Client: An aspartate sits on a strand of my target, beside a loop carrying a glutamate. The target is a methionine–tRNA ligase from the Patescibacteria group, and the binder is a nanobody.

Target sequence: MINIDDFAKVEIKVGLVTQAEDVEKSNKLIRLQVDFGKEELRTIFTGVRTFGYAPEDFTDKQFLFVTNLEPRKMMGEESQGMILAVDGQDKPFFVTAAGLPLGAKVS

Starting nanobody: QVQLQESGGGLVQAGGSLRLSCAVSGITVSELYMYWYRQAPGKQRELVAIIFKSGSTTYADSAKGRFTISRDNTKNTVYLQMDNLKPEDTAVYYCNAVLKKNRYWGQGTQVTVSS

Modelled complex:
């Protein structure tokens, strides 16, 4: 069981995926370029190709992301967050945020 | 080479209106996410409005209901119509574009709202 102060440590924000591409030499990873309304775009990886997801499932769409994870090295690049998903029976489903302000925080 | 050029800034009395323009060259404007940012003296640059490639729009709370972002694909230009201006809207306004992983900035245009 966690308390509200533990939850408050996690930052979840709306981001727009401006580019998505399959990662060369990986059968799992899709690379996302994500705009949170700040000056720099973030690179975020998600490992969902084996579930049948493709770059067009992400490009031009808004989702929820964890934005304050410790960066992780992935295929020689850093992942600067994590896209939120709901575990489904056969595959994860992503939480869409269409029409919401970029960088808006979930609370 | 993508280039952005703002115009339309100036001095206006509170309650007045201005229309900013952002002329885009080097690419068709409909291929871009286009933004207006502003930076008031001593403050961080803040997002004001977005027009998506689809044409849909979003606004910061401070701009909602008063400002309108729009795009004219035939003139390759994005606009910010600012109505009911307030002294706190005084800032340098920047247009900005994202194409895939790259962000491009204009040089900015000054908007000054007197009380």
């Amino acid at each position: 069981m966690i308390n509200i102060d533990d939850f408050a440590k996690v930052e979840i924000k709306v981001g727009l995926v401006t580019q998505a591409e399959d990662v060369e030499k990986s059968n799992k990873l899709i690379r996302l370029q994500v705009d949170f309304g700040k000056e720099e775009l973030r690179t975020i990886f998600t490992g969902v190709r084996t579930f049948g997801y493709a770059p067009e499932d992400f490009t031009d769409k808004q989702f929820l992301f964890v934005t304050n994870l410790e960066p992780r090295k992935m295929m020689g690049e850093e992942s600067q967050g994590m896209i939120l998903a709901v575990d489904g029976q056969d595959k994860p489903f992503f939480v869409t945020a269409a029409g919401l302000p970029l960088g808006a925080k979930v609370s | 080479q993508v280039q952005l050029q703002e115009s339309g800034g100036g001095l206006v009395q509170a309650g007045g209106s201005l229309r900013l323009s952002c002329a885009v060259s080097g690419i068709t404007v409909s291929e871009l996410y286009m933004y207006w940012y502003r930076q008031a003296p001593g403050k961080q640059r803040e997002l004001v409005a977005i027009i998506f490639k689809s044409g849909s729009t979003t606004y910061a709370d401070s701009a909602k209901g008063r400002f309108t972002i729009s795009r004219d694909n035939t003139k390759n230009t994005v606009y910010l119509q600012m109505d009911n201006l307030k002294p706190e809207d005084t800032a340098v306004y920047y247009c900005n574009a994202v194409l895939k992983k790259n962000r491009y900035w204009g040089q900015g245009t000054q908007v000054t709202v007197s009380s």

Consultant: That is the target's Asp35, near Glu39, numbering sequentially along each chain rather than by an antibody scheme. The site also includes Asp60 and the nonpolar Leu16, Leu41 and Leu102. All structures and binding effects here come from computation, not measurement. Each mutant is compared with the parent sequence, meaning the best design so far.

Client: Is Ile50Pro with Arg103Gln harmful or helpful to the complex?

Consultant: Harmful, by prediction. The binder's Ile50, in CDR2, rests against target Leu102. Its Arg103, in CDR3, forms a salt bridge with target Asp35, hydrogen-bonds to the backbone of Lys38 and Glu39, and lies along Glu39. Glutamine lacks the charge and proline can distort a strand, so either may contribute. The mutant has no reliable pose.

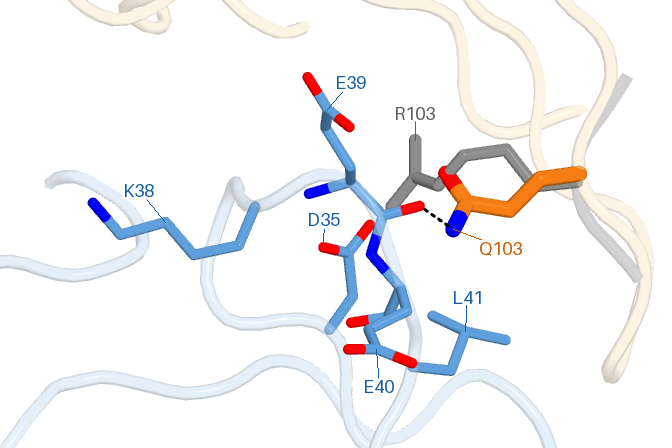
Arg103Gln is shown with the old side chain gray, the new one orange, and target residues including Asp35, Lys38 and Glu39 blue. Throughout, dashed lines are the polar contacts of just the one model drawn; the text follows the consensus of the predictions, so the two can differ.

Client: What does Arg103Ser do to binding?

Consultant: It greatly weakens predicted binding. No dependable pose emerges, but serine is neutral and probably too short to reach target Asp35 and the neighboring loop.

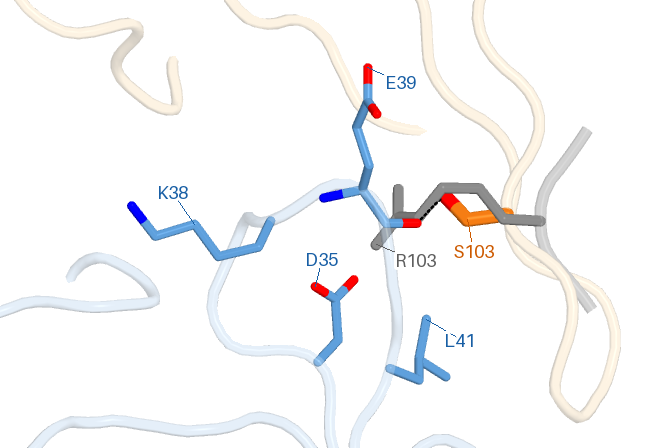
Arg103Ser is shown with target Asp35, Lys38, Glu39 and Leu41.

Client: With Lys100Arg and Arg103Asn, is binding tightened or loosened?

Consultant: Much loosened, the predictions suggest. The binder's Lys100, in CDR3, makes a backbone hydrogen bond to target Thr18 and leans on Gln19. Losing Arg103 could explain the drop, but the edits come together and the new contacts are uncertain.

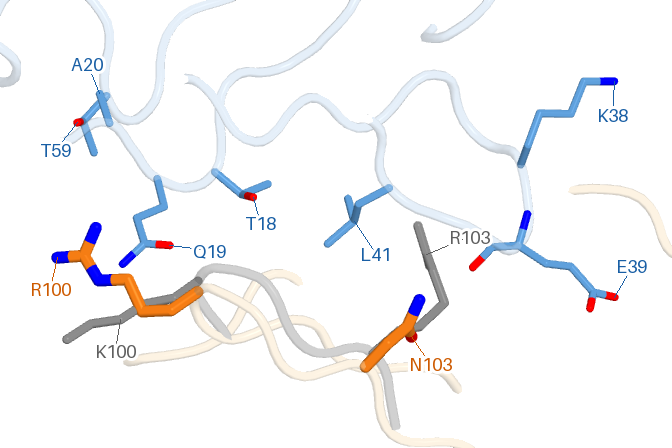
Lys100Arg and Arg103Asn are laid onto the parent's pose near target Thr18, Gln19, Lys38 and Glu39.

Client: Does Asn102Pro with Arg103Lys harm or help the complex?

Consultant: It is predicted to harm it. The binder's Asn102 only grazes target Leu41, though proline could restrict the shape of CDR3. Lysine keeps arginine's charge but lacks its flat, branched hydrogen-bonding tip. Without a trustworthy pose, either explanation remains possible.

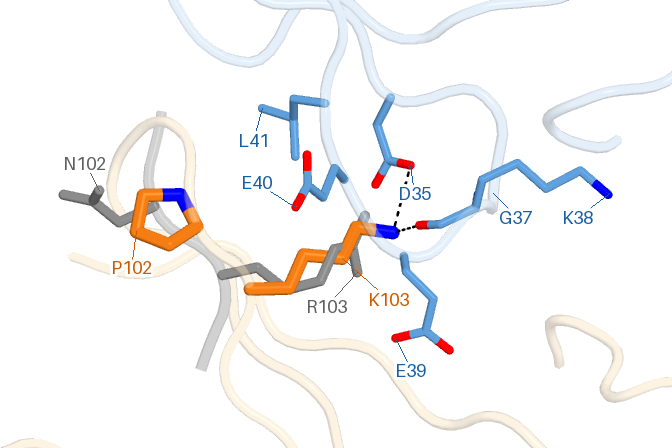
Asn102Pro and Arg103Lys appear beside target Asp35, Glu39 and Leu41.

Client: What do Val98Ile and Lys101Arg do to binding?

Consultant: They sharply weaken it in the model. In the parent's CDR3, Val98 nestles against target Thr18 and Leu41, while Lys101 meets target Gln33. Both replacements are larger, so crowding is plausible, but the mutant cannot be placed well enough to tell.

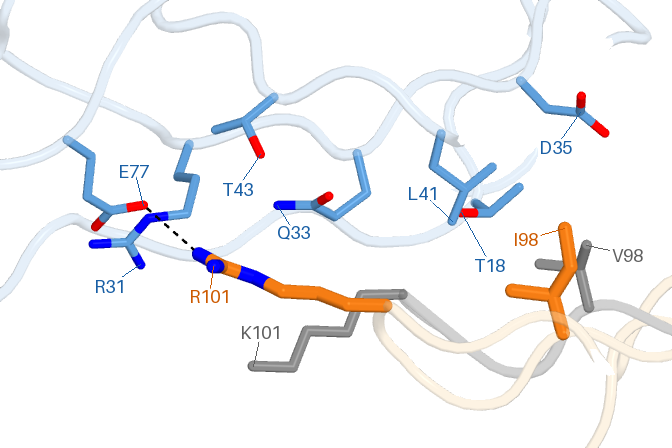
Val98Ile and Lys101Arg appear with target Thr18, Gln33 and Leu41.

Client: With Thr58Asp, is binding tightened or loosened?

Consultant: Seemingly neither, as computed. The binder's Thr58, in CDR2, just brushes target Gly99 and Leu100. Aspartate does likewise and also skims Gln62, apparently gaining nothing substantial. The starting nanobody remains the parent sequence.

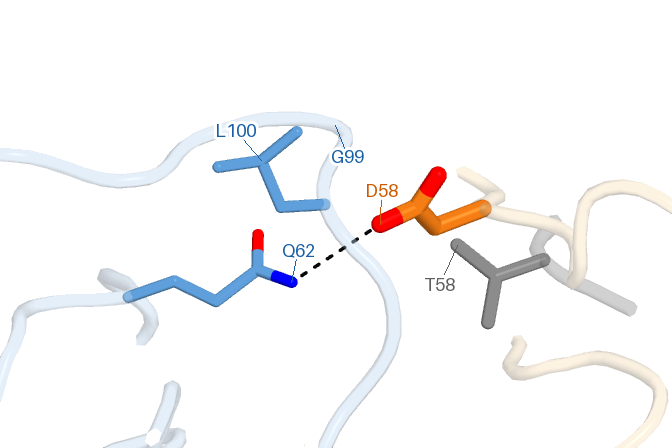
Thr58Asp is shown near target Gln62, Gly99 and Leu100.

Client: Is Arg103Tyr harmful or helpful?

Consultant: Very harmful, according to the prediction. Tyrosine is large and can hydrogen-bond, but offers target Asp35 no positive charge. That is a likely cause, though the mutant's placement is unresolved.

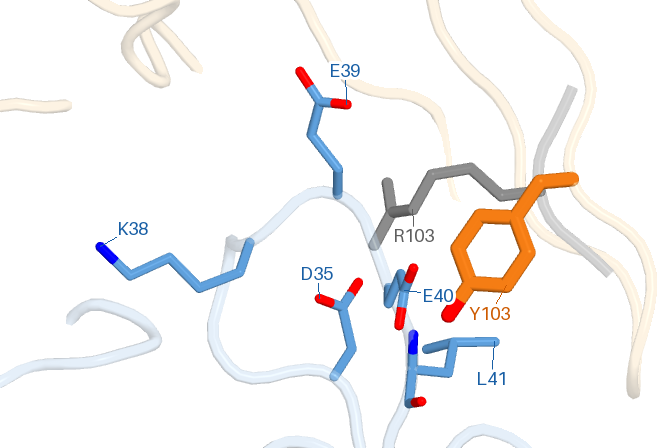
Arg103Tyr is overlaid on the parent's pose beside target Asp35, Glu39 and Leu41.

Client: What does Tyr33Arg do to binding?

Consultant: It is expected to weaken binding greatly. The binder's Tyr33, in CDR1, lies against target Leu16, Thr18 and Asp60, and hydrogen-bonds to Asp60. Arginine could in principle pair with that aspartate, yet no convincing pose results. A flexible, charged chain probably replaces the ring's packing poorly.

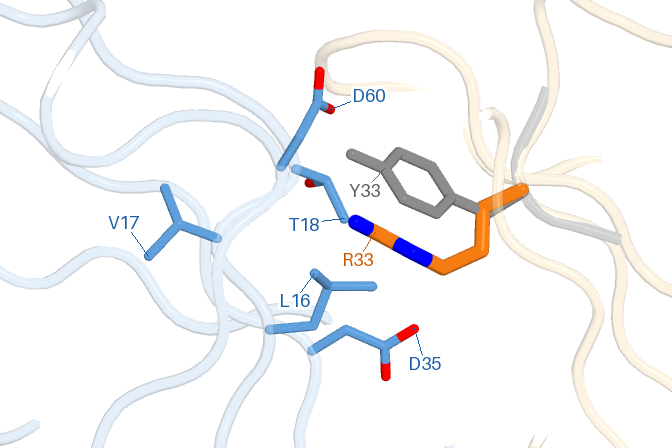
Tyr33Arg is laid onto the parent's pose near target Leu16, Thr18 and Asp60.

Client: With Arg103Asn alone, is binding tightened or loosened?

Consultant: Greatly loosened in the model, so this edit needs no help from Lys100Arg to do damage. Its contacts are uncertain, but short, neutral asparagine presumably cannot span target Asp35 and the loop backbone as arginine does.

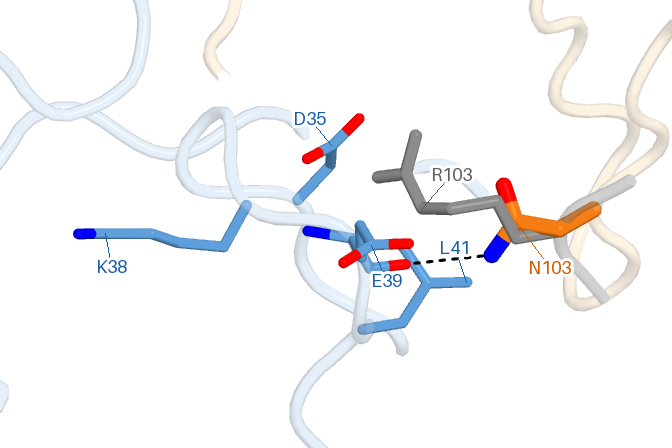
Arg103Asn appears with target Asp35, Lys38, Glu39 and Leu41.

Client: Is combining Tyr33Arg and Arg103Ser harmful or helpful?

Consultant: Strongly harmful by prediction, like each edit alone. The binder gives up both its ring against target Leu16 and its salt bridge to Asp35, and finds no clear alternative pose.

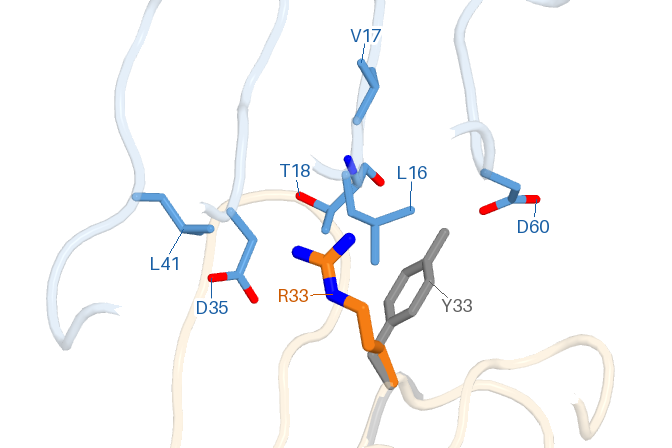
Tyr33Arg is overlaid on the parent's pose among target Leu16, Thr18, Asp35 and Asp60.

Client: What do Tyr33Asn and Phe52Trp do to binding?

Consultant: They weaken computed binding severely. The binder's Phe52, in CDR2, touches target Gln62 and shares Leu16 with Tyr33. Removing one ring and enlarging the other may spoil that joint fit, though the new geometry is unknown and neither edit is isolated.

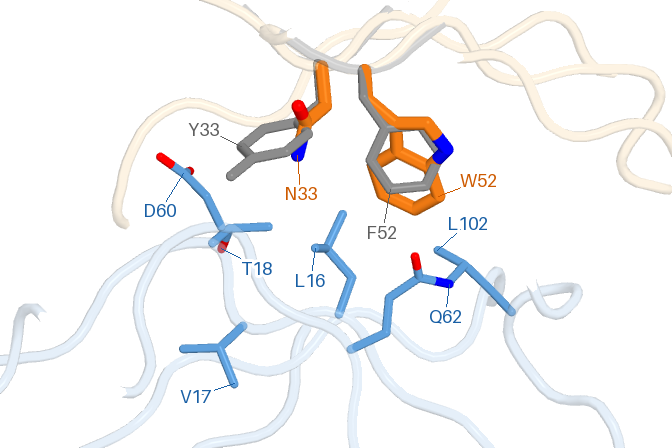
Tyr33Asn and Phe52Trp are laid onto the parent's pose by target Leu16, Asp60 and Gln62.

Client: With Lys53Tyr and Arg103Glu, is binding tightened or loosened?

Consultant: Far looser, by the look of the prediction. The binder's Lys53, in CDR2, forms a salt bridge with target Asp60, which is removed along with the one from Arg103. No settled pose emerges, but glutamate would likely be repelled by target Asp35 and Glu39.

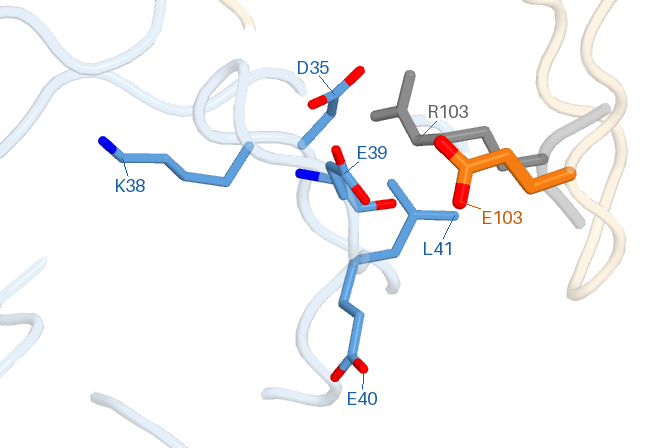
Arg103Glu is overlaid on the parent's pose near target Asp35, Lys38 and Glu39.

Client: Are Lys53Leu and Thr58Asn harmful or helpful?

Consultant: Helpful, as modelled. Leu53 gives up the salt bridge and only brushes target Asp60. Asn58 hydrogen-bonds to the backbone of target Leu100, which threonine hardly reaches, and the binder's framework Leu47 gains contact with target Leu102. These gains may outweigh the lost charge pair, but the credit belongs to the edits jointly. This mutant becomes the parent sequence.

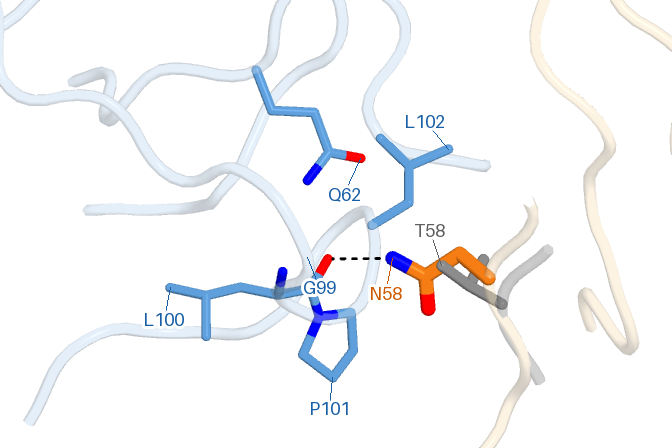
Thr58Asn is shown with target Gly99, Leu100 and Leu102.

Client: What do Lys100Arg and Lys101His do to binding?

Consultant: They greatly weaken predicted binding. The binder's Lys100 meets target Thr18 and Gln19, and its Lys101 meets Gln33. Bulkier ends may fit there less well than slender lysines, but with no credible pose the contacts cannot settle the cause.

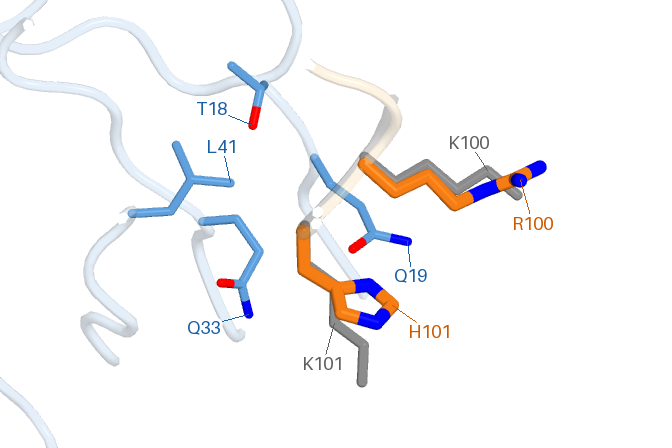
Lys100Arg and Lys101His appear beside target Thr18, Gln19 and Gln33.

Client: With Thr28Ser and Asn102Asp, is binding tightened or loosened?

Consultant: Tightened, the model suggests. Binder position 28, in CDR1, makes no lasting target contact with either side chain, and position 102 merely grazes target Leu41 before and after. The contacts do not explain the gain. Both edits join the parent sequence.

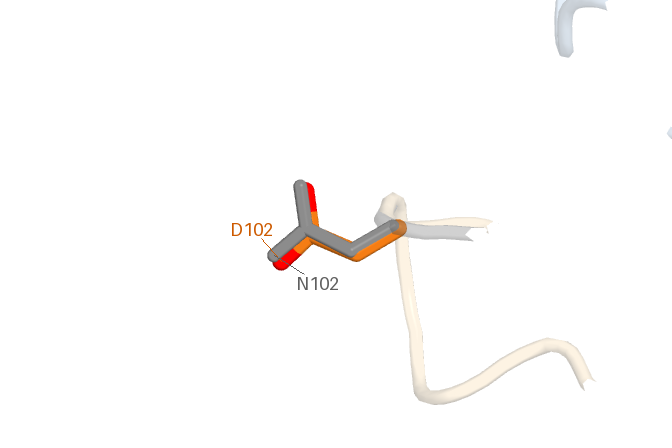
Asn102Asp is shown with no target residue close enough to draw.

Client: Is Tyr33Phe harmful or helpful to the complex?

Consultant: Helpful, by prediction. Phenylalanine loses the hydrogen bond to target Asp60 but keeps the ring against Leu16, Thr18 and Asp60. The binder's Phe52 now touches Asp60, and its Leu53 and Ser54 gain backbone hydrogen bonds to that residue, while its Tyr37 loses packing against target Gly37. Removing the hydroxyl perhaps lets CDR2 settle around the aspartate. The parent sequence takes this edit.

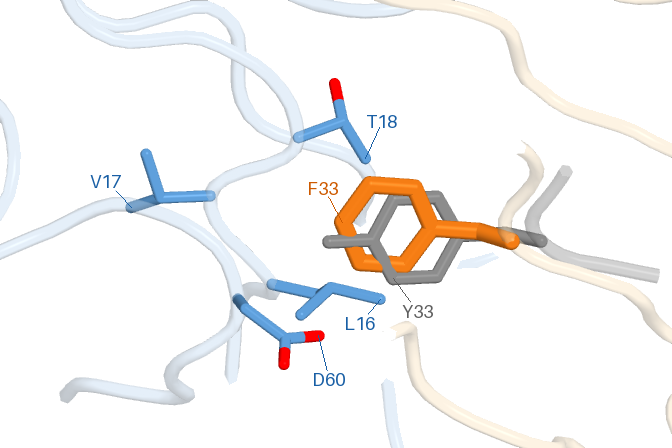
Tyr33Phe appears with target Leu16, Val17, Thr18 and Asp60.

Client: What does Arg103Tyr do to binding in this parent sequence?

Consultant: It weakens modelled binding greatly. Tyrosine hydrogen-bonds to target Asp35 and the backbone of Glu40 and Leu41, and lies against Asp35, Glu39 and Leu41. The binder's Tyr37 also gains a hydrogen bond to the backbone of target Lys38. However, the salt bridge and arginine's backbone bonds are gone, and binder Val98 loses contact with Leu41. The new neutral contacts apparently cannot compensate.

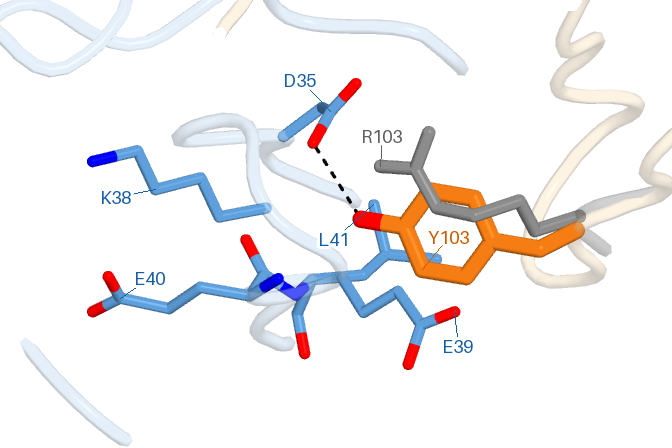
Arg103Tyr is shown among target Asp35, Glu39, Glu40 and Leu41.

Client: With Lys100Gln, is binding tightened or loosened?

Consultant: Seemingly neither, in the prediction. Glutamine keeps the backbone hydrogen bond to target Thr18 and the contact with Gln19, while binder Asn58 gains contact with target Gly99. The charge here therefore seems dispensable. The parent sequence keeps lysine.

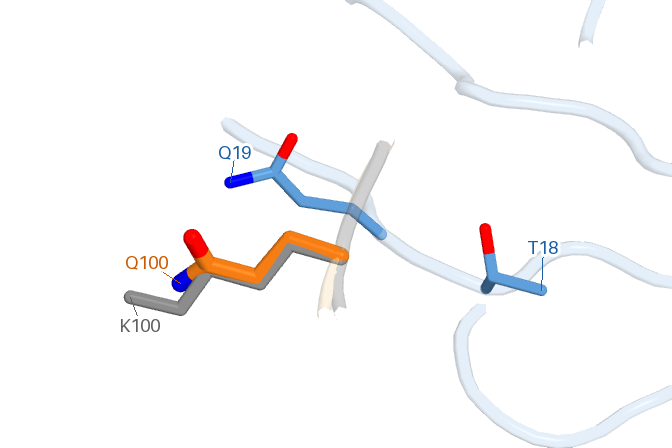
Lys100Gln appears beside target Thr18 and Gln19.

Client: Which design comes out best overall?

Consultant: The one carrying Thr28Ser, Tyr33Phe, Lys53Leu, Thr58Asn and Asn102Asp. Its predicted binding is far better than the starting nanobody's, and its interface is modelled with confidence.

Final nanobody: QVQLQESGGGLVQAGGSLRLSCAVSGISVSELFMYWYRQAPGKQRELVAIIFLSGSTNYADSAKGRFTISRDNTKNTVYLQMDNLKPEDTAVYYCNAVLKKDRYWGQGTQVTVSS

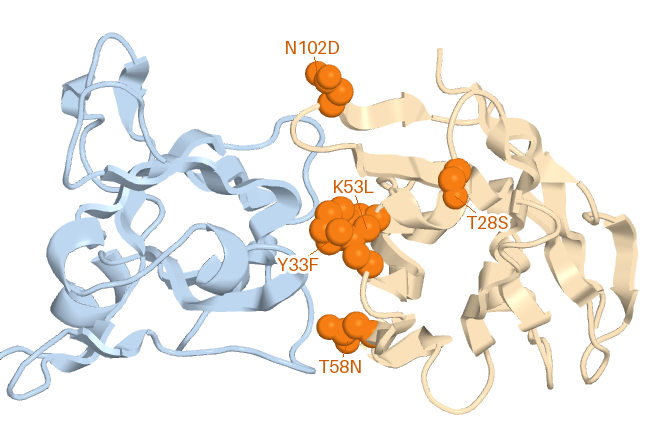
The whole final complex shows the target pale blue and the binder pale orange, with side chains that differ from the start as orange spheres.

Client: What does this target want from a binder?

Consultant: The predictions favor arginine at binder position 103, pairing with target Asp35 and reaching the backbone of Lys38 and Glu39. They also favor an aromatic ring at binder position 33, preferably phenylalanine, sharing target Leu16 with Phe52 while the CDR2 backbone engages Asp60. Leucine at 53 with asparagine at 58 is favored as a pair, as is serine at 28 with aspartate at 102.

In support, the binder's Tyr35 hydrogen-bonds to target Asp35, its nonpolar Leu47 and Ile50 cover target Leu102, and its Val98 meets target Thr18 and Leu41. Binder position 100 accepts lysine or glutamine.

The predictions argue against replacing the binder's Arg103 or removing its ring at 33. They also suggest caution with proline at 50 or 102 and bulkier side chains at 52, 98, 100 or 101, although that evidence comes only from paired edits.